# Minibinder variants against a MarR family transcriptional regulator

The target is a MarR family transcriptional regulator from Methanosphaerula palustris.

Target sequence: MGDIHLIRKLAYLYWFKRRFMAKELTLYGLSPGHHPFLMVLYHMDGVRLEELARVLRVDKAVSTRMVRGLIEEGFAYRERDRTDKRAYRVFLTEKGRALHPKIVEMIDILTEVYLDGFSDEERILLVQMFDRMVKNVERAECDLNERNQKIMSKSSKDAGEDLTEEPGSKKEEDGV

Starting binder sequence: EPSEIEKEFHRKFREAFEAAREEAERAGGGADKDAIYRRLAGRLNRLADVYYSLIRREKRRRQ

Structure prediction before any mutation:
Amino acid sequence: MGDIHLIRKLAYLYWFKRRFMAKELTLYGLSPGHHPFLMVLYHMDGVRLEELARVLRVDKAVSTRMVRGLIEEGFAYRERDRTDKRAYRVFLTEKGRALHPKIVEMIDILTEVYLDGFSDEERILLVQMFDRMVKNVERAECDLNERNQKIMSKSSKDAGEDLTEEPGSKKEEDGV
Amino acid sequence: EPSEIEKEFHRKFREAFEAAREEAERAGGGADKDAIYRRLAGRLNRLADVYYSLIRREKRRRQ
Repeated sequence: MGDIHLIRKLAYLYWFKRRFMAKELTLYGLSPGHHPFLMVLYHMDGVRLEELARVLRVDKAVSTRMVRGLIEEGFAYRERDRTDKRAYRVFLTEKGRALHPKIVEMIDILTEVYLDGFSDEERILLVQMFDRMVKNVERAECDLNERNQKIMSKSSKDAGEDLTEEPGSKKEEDGV
Repeated sequence: EPSEIEKEFHRKFREAFEAAREEAERAGGGADKDAIYRRLAGRLNRLADVYYSLIRREKRRRQ
């Protein structure tokens, strides 16, 4: 019984976060899915489109679409890679860099909505408990990848089946 | 102060990214690259946790 209550609460908190982020980011012509791209690019520009997809655990089409939206709204630009002219490196514009403090502010506000009335001790404990859940998920993903690699190796003689779907890869928002 | 904290974080972020990129260039296949970038994502998240904790602490002190 407690397990179902946990999953329902996580789902509700996630959808509230998405609605809150959407309300603010729509003012800039962006969706909540742009947020993780802005965060990575703020701290390192010149990232290849493939690298963004891999780091953010999204497929290439999602990465391309999100970066295109940033470029269209004037938050990013791209340049062809000097060594591989088929590849692009992505950079934030000054407008894009200026958006980062607003994103941090949104996260701070959301955190205070979630944690209103919590003591400092409760906040610390909560973060620790979430860290433990994240580690459990990372371990589980690692185990699934090992299992998939074994399946791919065993079926290399057969017509291979390539599934690109991963849990939460399209809708994941990074912790920032 | 924030610029010094930010500069140090950007340096570490870049170093982690470049190290992963170099490792991926030596890797023999796509599955190895996936594992390399998964480890990078974990390291970047931990670096970000430290950075934003420091920025929030600094913001509170200036109030």

Every structure and binding outcome described here comes from computation rather than experiment.

1. Changing binder phenylalanine 9 to methionine, arginine 56 to lysine and lysine 59 to valine is predicted to impair binding severely. In the template (the best design so far, here the starting binder), Phe9 of helix 1 rests against target His43. In helix 2, Arg56 forms a salt bridge with target Asp108, while Lys59 has no steady partner. The variant cannot be placed reliably, and although losing an aromatic ring may matter, no single change can be blamed.

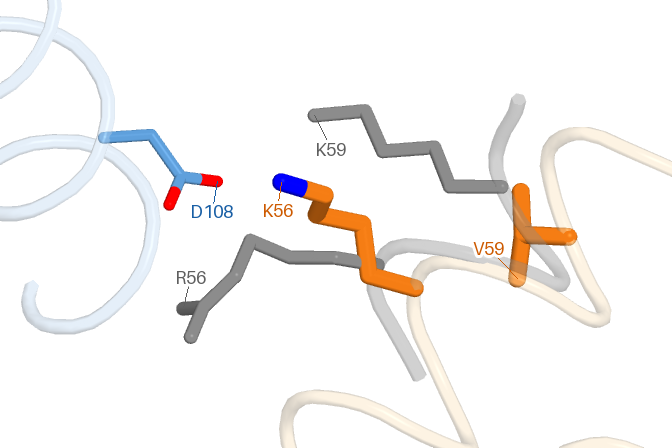
Arginine 56 to lysine and lysine 59 to valine near target Asp108, overlaid on the template pose, with old side chains gray, new ones orange and target residues blue. Dashes in these pictures mark polar contacts in a single prediction; some don't hold up in repeat predictions, and the text doesn't count them.

2. With phenylalanine 13 to methionine and arginine 21 to glutamate, computed binding falls sharply. Template Phe13 lies against target His43 and Met44. Arg21 pairs with target Glu51, despite the nearby positive charges of target Arg48 and Arg89. The model finds no dependable arrangement, perhaps because reversing the charge sacrifices that salt bridge or because methionine lacks a flat packing face.

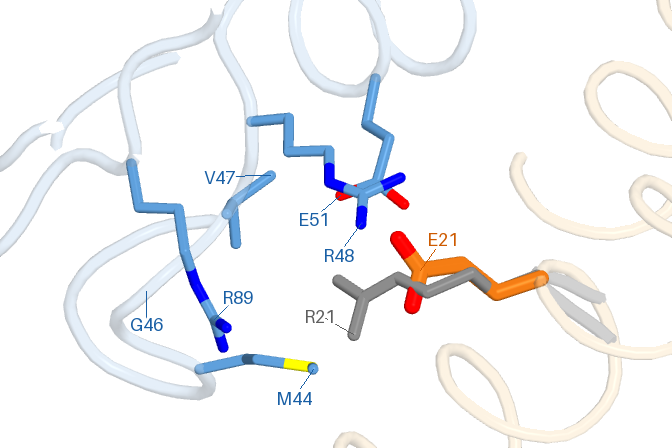
Arginine 21 to glutamate, overlaid on the template pose, near target Arg48, Glu51 and Arg89.

3. A variant combining phenylalanine 17 to leucine, aspartate 34 to asparagine and arginine 56 to aspartate ranks far worse. Template Phe17 covers target Met44, Val47, Glu51 and Val55, a largely nonpolar patch. Binder Asp34 and Arg56 form salt bridges with target Arg54 and Asp108, respectively. The variant's position is uncertain, but it offers a smaller hydrophobic group and lacks the charges for both bridges.

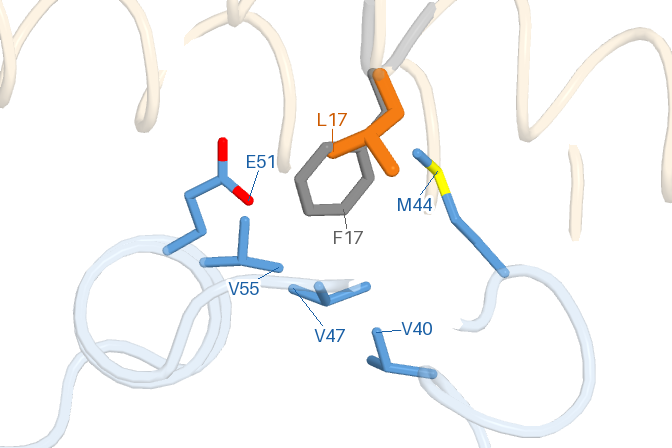
Phenylalanine 17 to leucine, overlaid on the template pose, beside target Met44, Val47, Glu51 and Val55.

4. Computed binding goes down with arginine 14 to phenylalanine and aspartate 34 to glutamate. Phe14 keeps the arginine's contact with target Met44 but cannot keep its salt bridge to target Asp45. The longer Glu34 only grazes target Arg54, and binder Glu6 loses its hydrogen bond to target Tyr42. These lost polar contacts plausibly explain the decline.

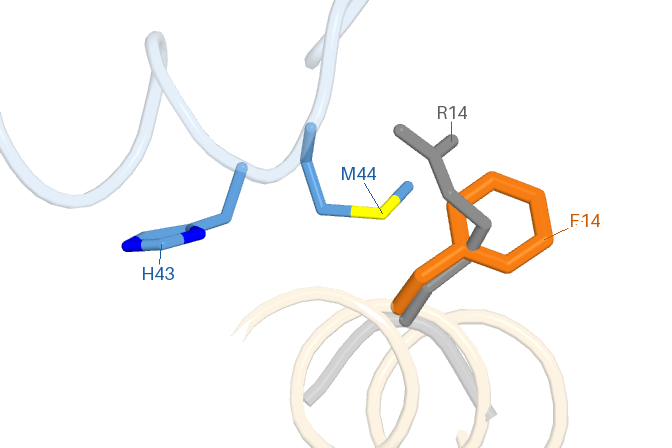
Arginine 14 to phenylalanine beside target His43 and Met44, with the old binder overlaid on the new pose.

5. Glutamate 18 to leucine together with lysine 59 to tyrosine is predicted to improve binding. Whereas Glu18 scarcely reaches target Met44, Leu18 packs against it, a suitable pairing of nonpolar side chains. Tyr59 only brushes target Val104. Binder Arg21 gains a hydrogen bond to the backbone of target Gly46, and the backbone of binder Gly30 gains one to target Arg54, although Phe17 loses touch with target Val55. Leucine looks the likelier contributor, but neither change is tested alone. This variant becomes the template.

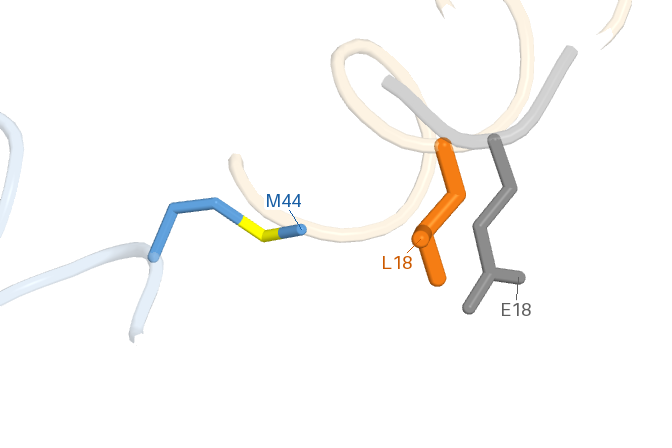
Glutamate 18 to leucine beside target Met44.

6. By the model, a variant with phenylalanine 9 to leucine, phenylalanine 13 to methionine and tyrosine 37 to histidine is much less likely to bind. Both template phenylalanines contact target His43, and Phe13 also meets target Val40 and Met44. Tyr37, in helix 2, hydrogen-bonds to target Glu51 and lies against target Arg54 and Val55. No trustworthy complex emerges, suggesting that these large rings are hard to replace together.

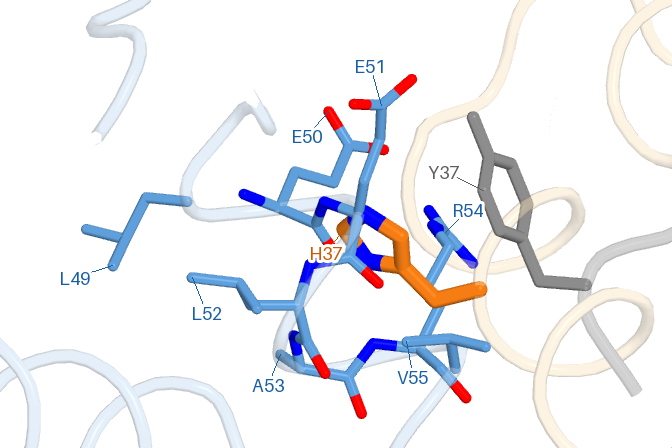
Tyrosine 37 to histidine, overlaid on the template pose, near target Glu51, Arg54 and Val55.

7. Changing phenylalanine 17 to histidine and tyrosine 37 to lysine greatly lowers computed binding. The template rings flank target Glu51, with Phe17 also covering target Met44 and Val47. The variant's placement is unresolved. Lysine could in principle pair with the glutamate, but both replacements are more polar and probably suit the surrounding hydrophobic surface less well.

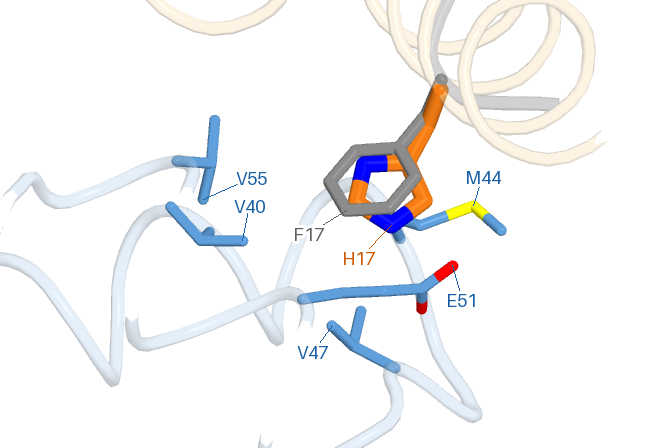
Phenylalanine 17 to histidine, overlaid on the template pose, near target Met44, Val47 and Glu51.

8. The combination of histidine 10 to serine, lysine 33 to proline and alanine 41 to tyrosine ranks better. Ser10 hydrogen-bonds to target His43, where the histidine packed, and binder Glu6 now contacts target His43 and hydrogen-bonds to target His100. The smaller serine may leave room for this arrangement. Pro33 preserves the lysine's contact with target Arg54 and sits at the start of helix 2, where proline is generally well tolerated. Tyr41 keeps the alanine's contact with target Val55 and extends to target Arg57. Binder Tyr59 also gains target Pro101, while the Gly30 hydrogen bond disappears. The credit cannot be divided, and all three changes enter the template.

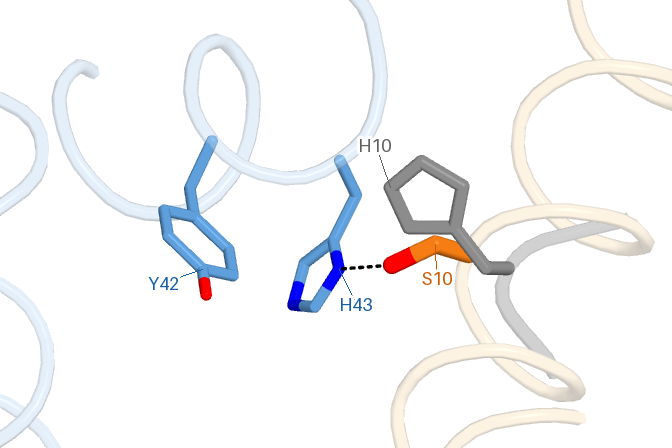
Histidine 10 to serine beside target Tyr42 and His43.

9. Computed binding drops steeply with phenylalanine 9 to tyrosine, serine 10 to histidine and arginine 56 to alanine. Tyr9 and His10 both contact target His43, but binder Glu6 loses its hold on target His43 and His100. Ala56 still touches target Asp108, yet lacks the arginine's salt bridge to it and hydrogen bond to target Thr111. Polar contacts are thus lost on both helices, which may account for the result.

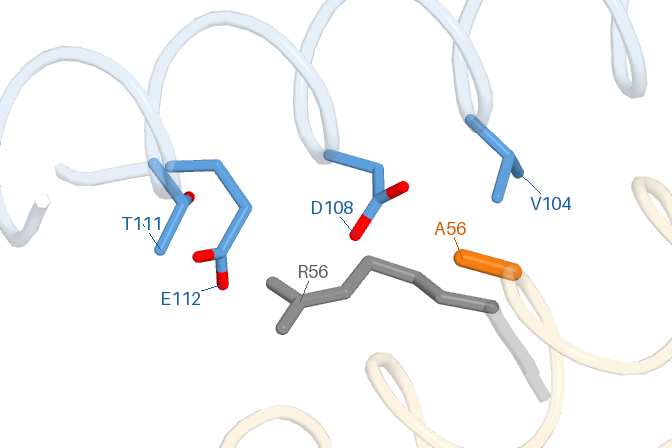
Arginine 56 to alanine near target Asp108 and Thr111.

10. Glutamate 6 to methionine, alanine 31 to glutamate and arginine 38 to alanine together rank far worse. Template Glu6 hydrogen-bonds to target His100, Ala31 lies in the loop without a steady partner, and Arg38 leans on target Arg57 despite their like charges. The model does not settle on a binding mode. Any relief from repulsion may be outweighed by lost packing and by methionine's poor hydrogen bonding.

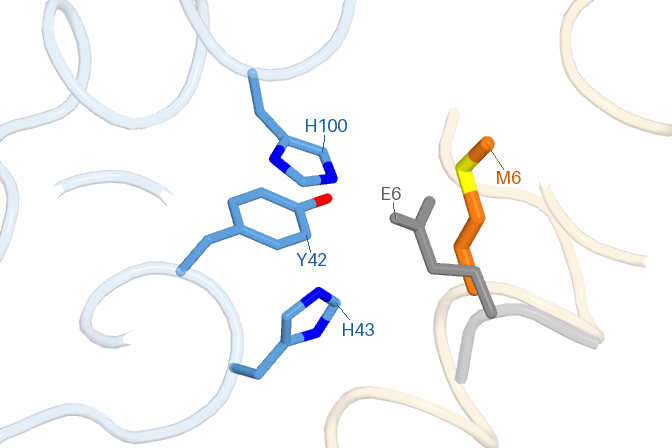
Glutamate 6 to methionine, overlaid on the template pose, near target Tyr42, His43 and His100.

11. Phenylalanine 9 to tyrosine with serine 10 to histidine is predicted to impair binding markedly. As in variant 9, both new rings meet target His43 while binder Glu6 loses its contacts with target His43 and His100. Binder Tyr41 also leaves target Val55. Because Arg56 is retained, this pair alone suffices for a large decline, possibly through crowding around target His43.

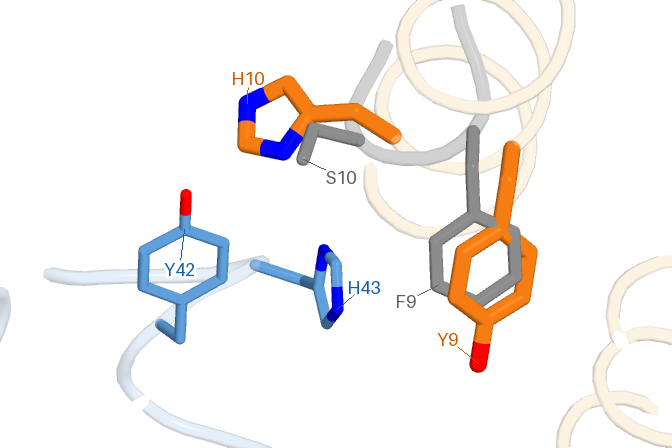
Serine 10 to histidine and phenylalanine 9 to tyrosine beside target Tyr42 and His43.

12. A variant carrying serine 10 to histidine, arginine 38 to alanine and glycine 42 to isoleucine is far less likely to bind, by the model. Ile42 makes a new contact with target Glu138, but Ala38 hardly reaches target Arg57, and binder Arg21 loses its hydrogen bond to target Gly46. His10 bonds to and packs against target His43, and binder Glu6 again loses both partners. This recurrence, now with Phe9 intact, suggests that histidine displaces the glutamate.

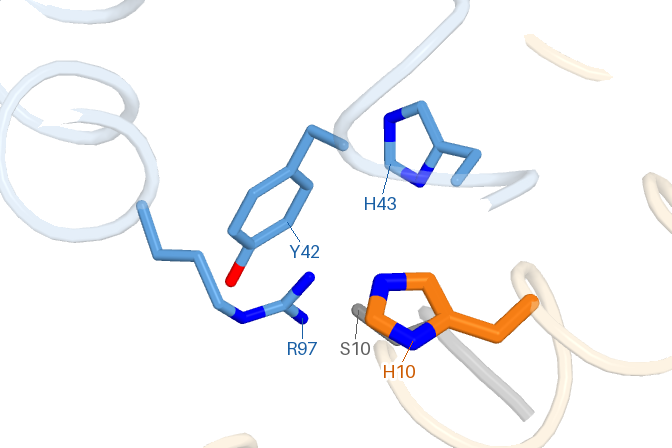
Serine 10 to histidine near target Tyr42, His43 and Arg97.

13. Alanine 31 to glutamate and aspartate 32 to glutamate leave computed binding about the same. Neither loop position engages the target steadily, before or after, which probably explains the tolerance. Binder Pro33 loses its contact with target Arg54 at no evident cost. The template is kept.

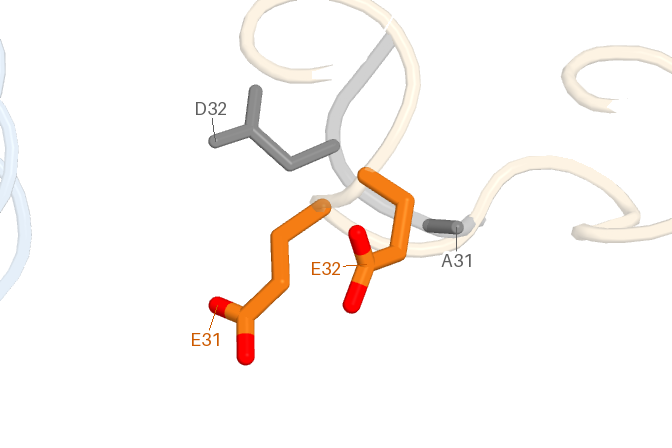
Alanine 31 to glutamate and aspartate 32 to glutamate, with no target residue close enough to draw.

14. With glutamate 6 to methionine, serine 10 to histidine and glycine 42 to isoleucine, the design ranks far worse. Template Glu6 and Ser10 hydrogen-bond to target His100 and His43, respectively, while Gly42 has no regular contact. No reliable complex is obtained. Disruption of the polar contacts at these histidines is a plausible cause, consistent with variants 10 and 12.

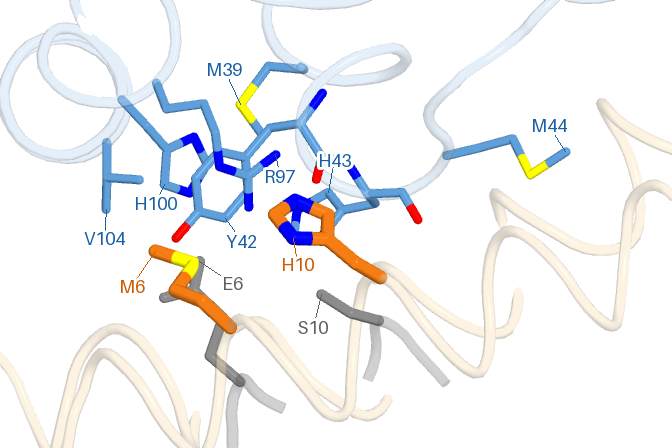
Serine 10 to histidine and glutamate 6 to methionine, overlaid on the template pose, near target His43 and His100.

15. Phenylalanine 17 to tryptophan plus arginine 21 to lysine sends computed binding far down. In the current template, Phe17 again spans target Met44, Val47, Glu51 and Val55, and Arg21 links target Glu51 with the backbone of target Gly46. The variant's docking is uncertain. Tryptophan may be too bulky, and lysine keeps the charge but lacks the branched guanidinium group that can serve both partners.

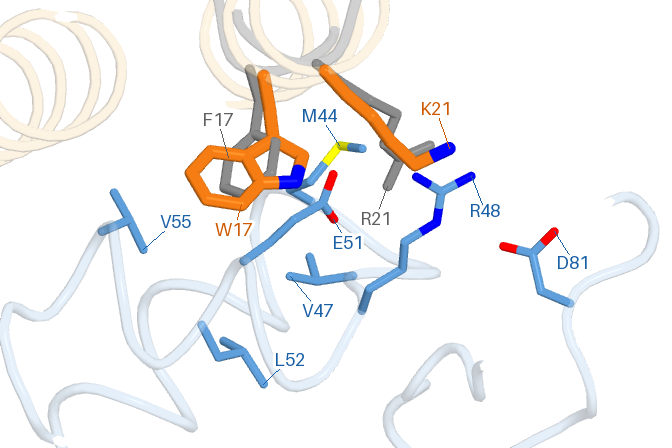
Phenylalanine 17 to tryptophan and arginine 21 to lysine, overlaid on the template pose, near target Met44, Val47, Arg48 and Glu51.

16. Changing glutamate 23 to lysine and alanine 27 to serine is predicted to weaken binding greatly. Neither of these helix 1 positions touches the target consistently in the template, yet the model cannot place the variant with confidence. The contacts do not explain this result.

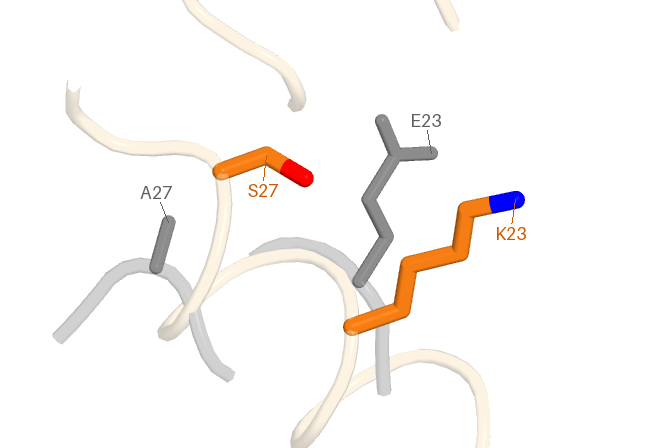
Glutamate 23 to lysine and alanine 27 to serine, overlaid on the template pose, with no target residue close enough to draw.

17. Computed binding declines heavily with leucine 40 to proline and leucine 44 to isoleucine. Template Leu40 packs against target Val55 and Leu44 skims it, whereas neither replacement holds a target contact. Binder Tyr37 also loses target Glu51, and binder Arg38 loses target Arg57. Proline within a helix lacks a backbone hydrogen-bond donor, so distortion of helix 2 could explain these wider losses.

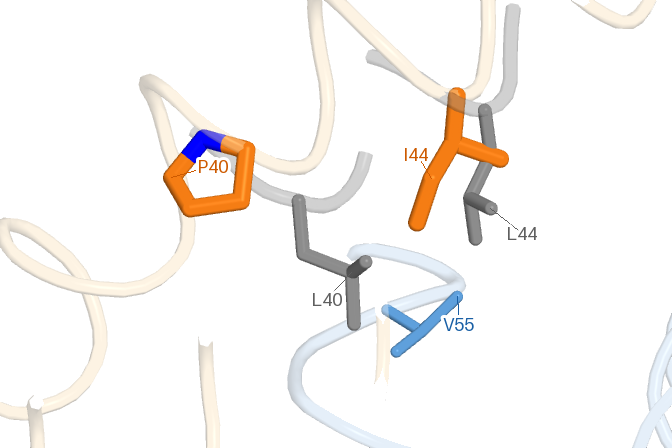
Leucine 40 to proline and leucine 44 to isoleucine near target Val55.

The best design is variant 8, which ranks far better than the starting binder and has a confidently predicted interface. It carries Ser10, Leu18, Pro33, Tyr41 and Tyr59.

Final binder sequence: EPSEIEKEFSRKFREAFLAAREEAERAGGGADPDAIYRRLYGRLNRLADVYYSLIRREYRRRQ

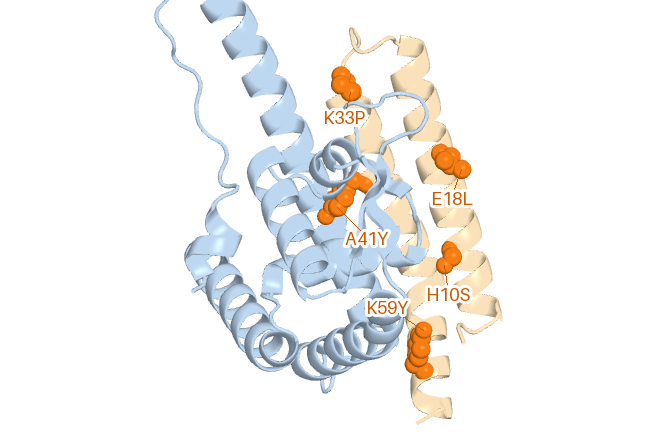
The final complex, with the target pale blue, the binder pale orange and side chains that differ from the start shown as orange spheres.

The predictions favor a hydrophobic center on target Met44, Val47 and Val55 and the neighboring His43. Binder Phe9, Phe13, Phe17 and Leu18 supply it from helix 1, and Leu40 and Tyr41 from helix 2. Around target His43 and His100, they favor hydrogen-bonding side chains: Glu6, a small Ser10 and the unvaried Tyr52.

At the edges, the predictions favor complementary charges, with binder Arg21 facing target Glu51, Asp34 facing target Arg54, and Arg56 and Arg60 facing target Asp108. Binder Tyr37 offers both a ring and a hydroxyl to target Glu51, while Tyr59 covers target Pro101 and Val104.

Because every variant combines changes, these preferences remain inferences. The predictions argue against replacing the central aromatic residues, restoring histidine at binder position 10, removing salt bridges or placing proline in the middle of helix 2. Binder loop positions 31 and 32 tolerate glutamate, but lying outside the interface does not guarantee that a position is free to change.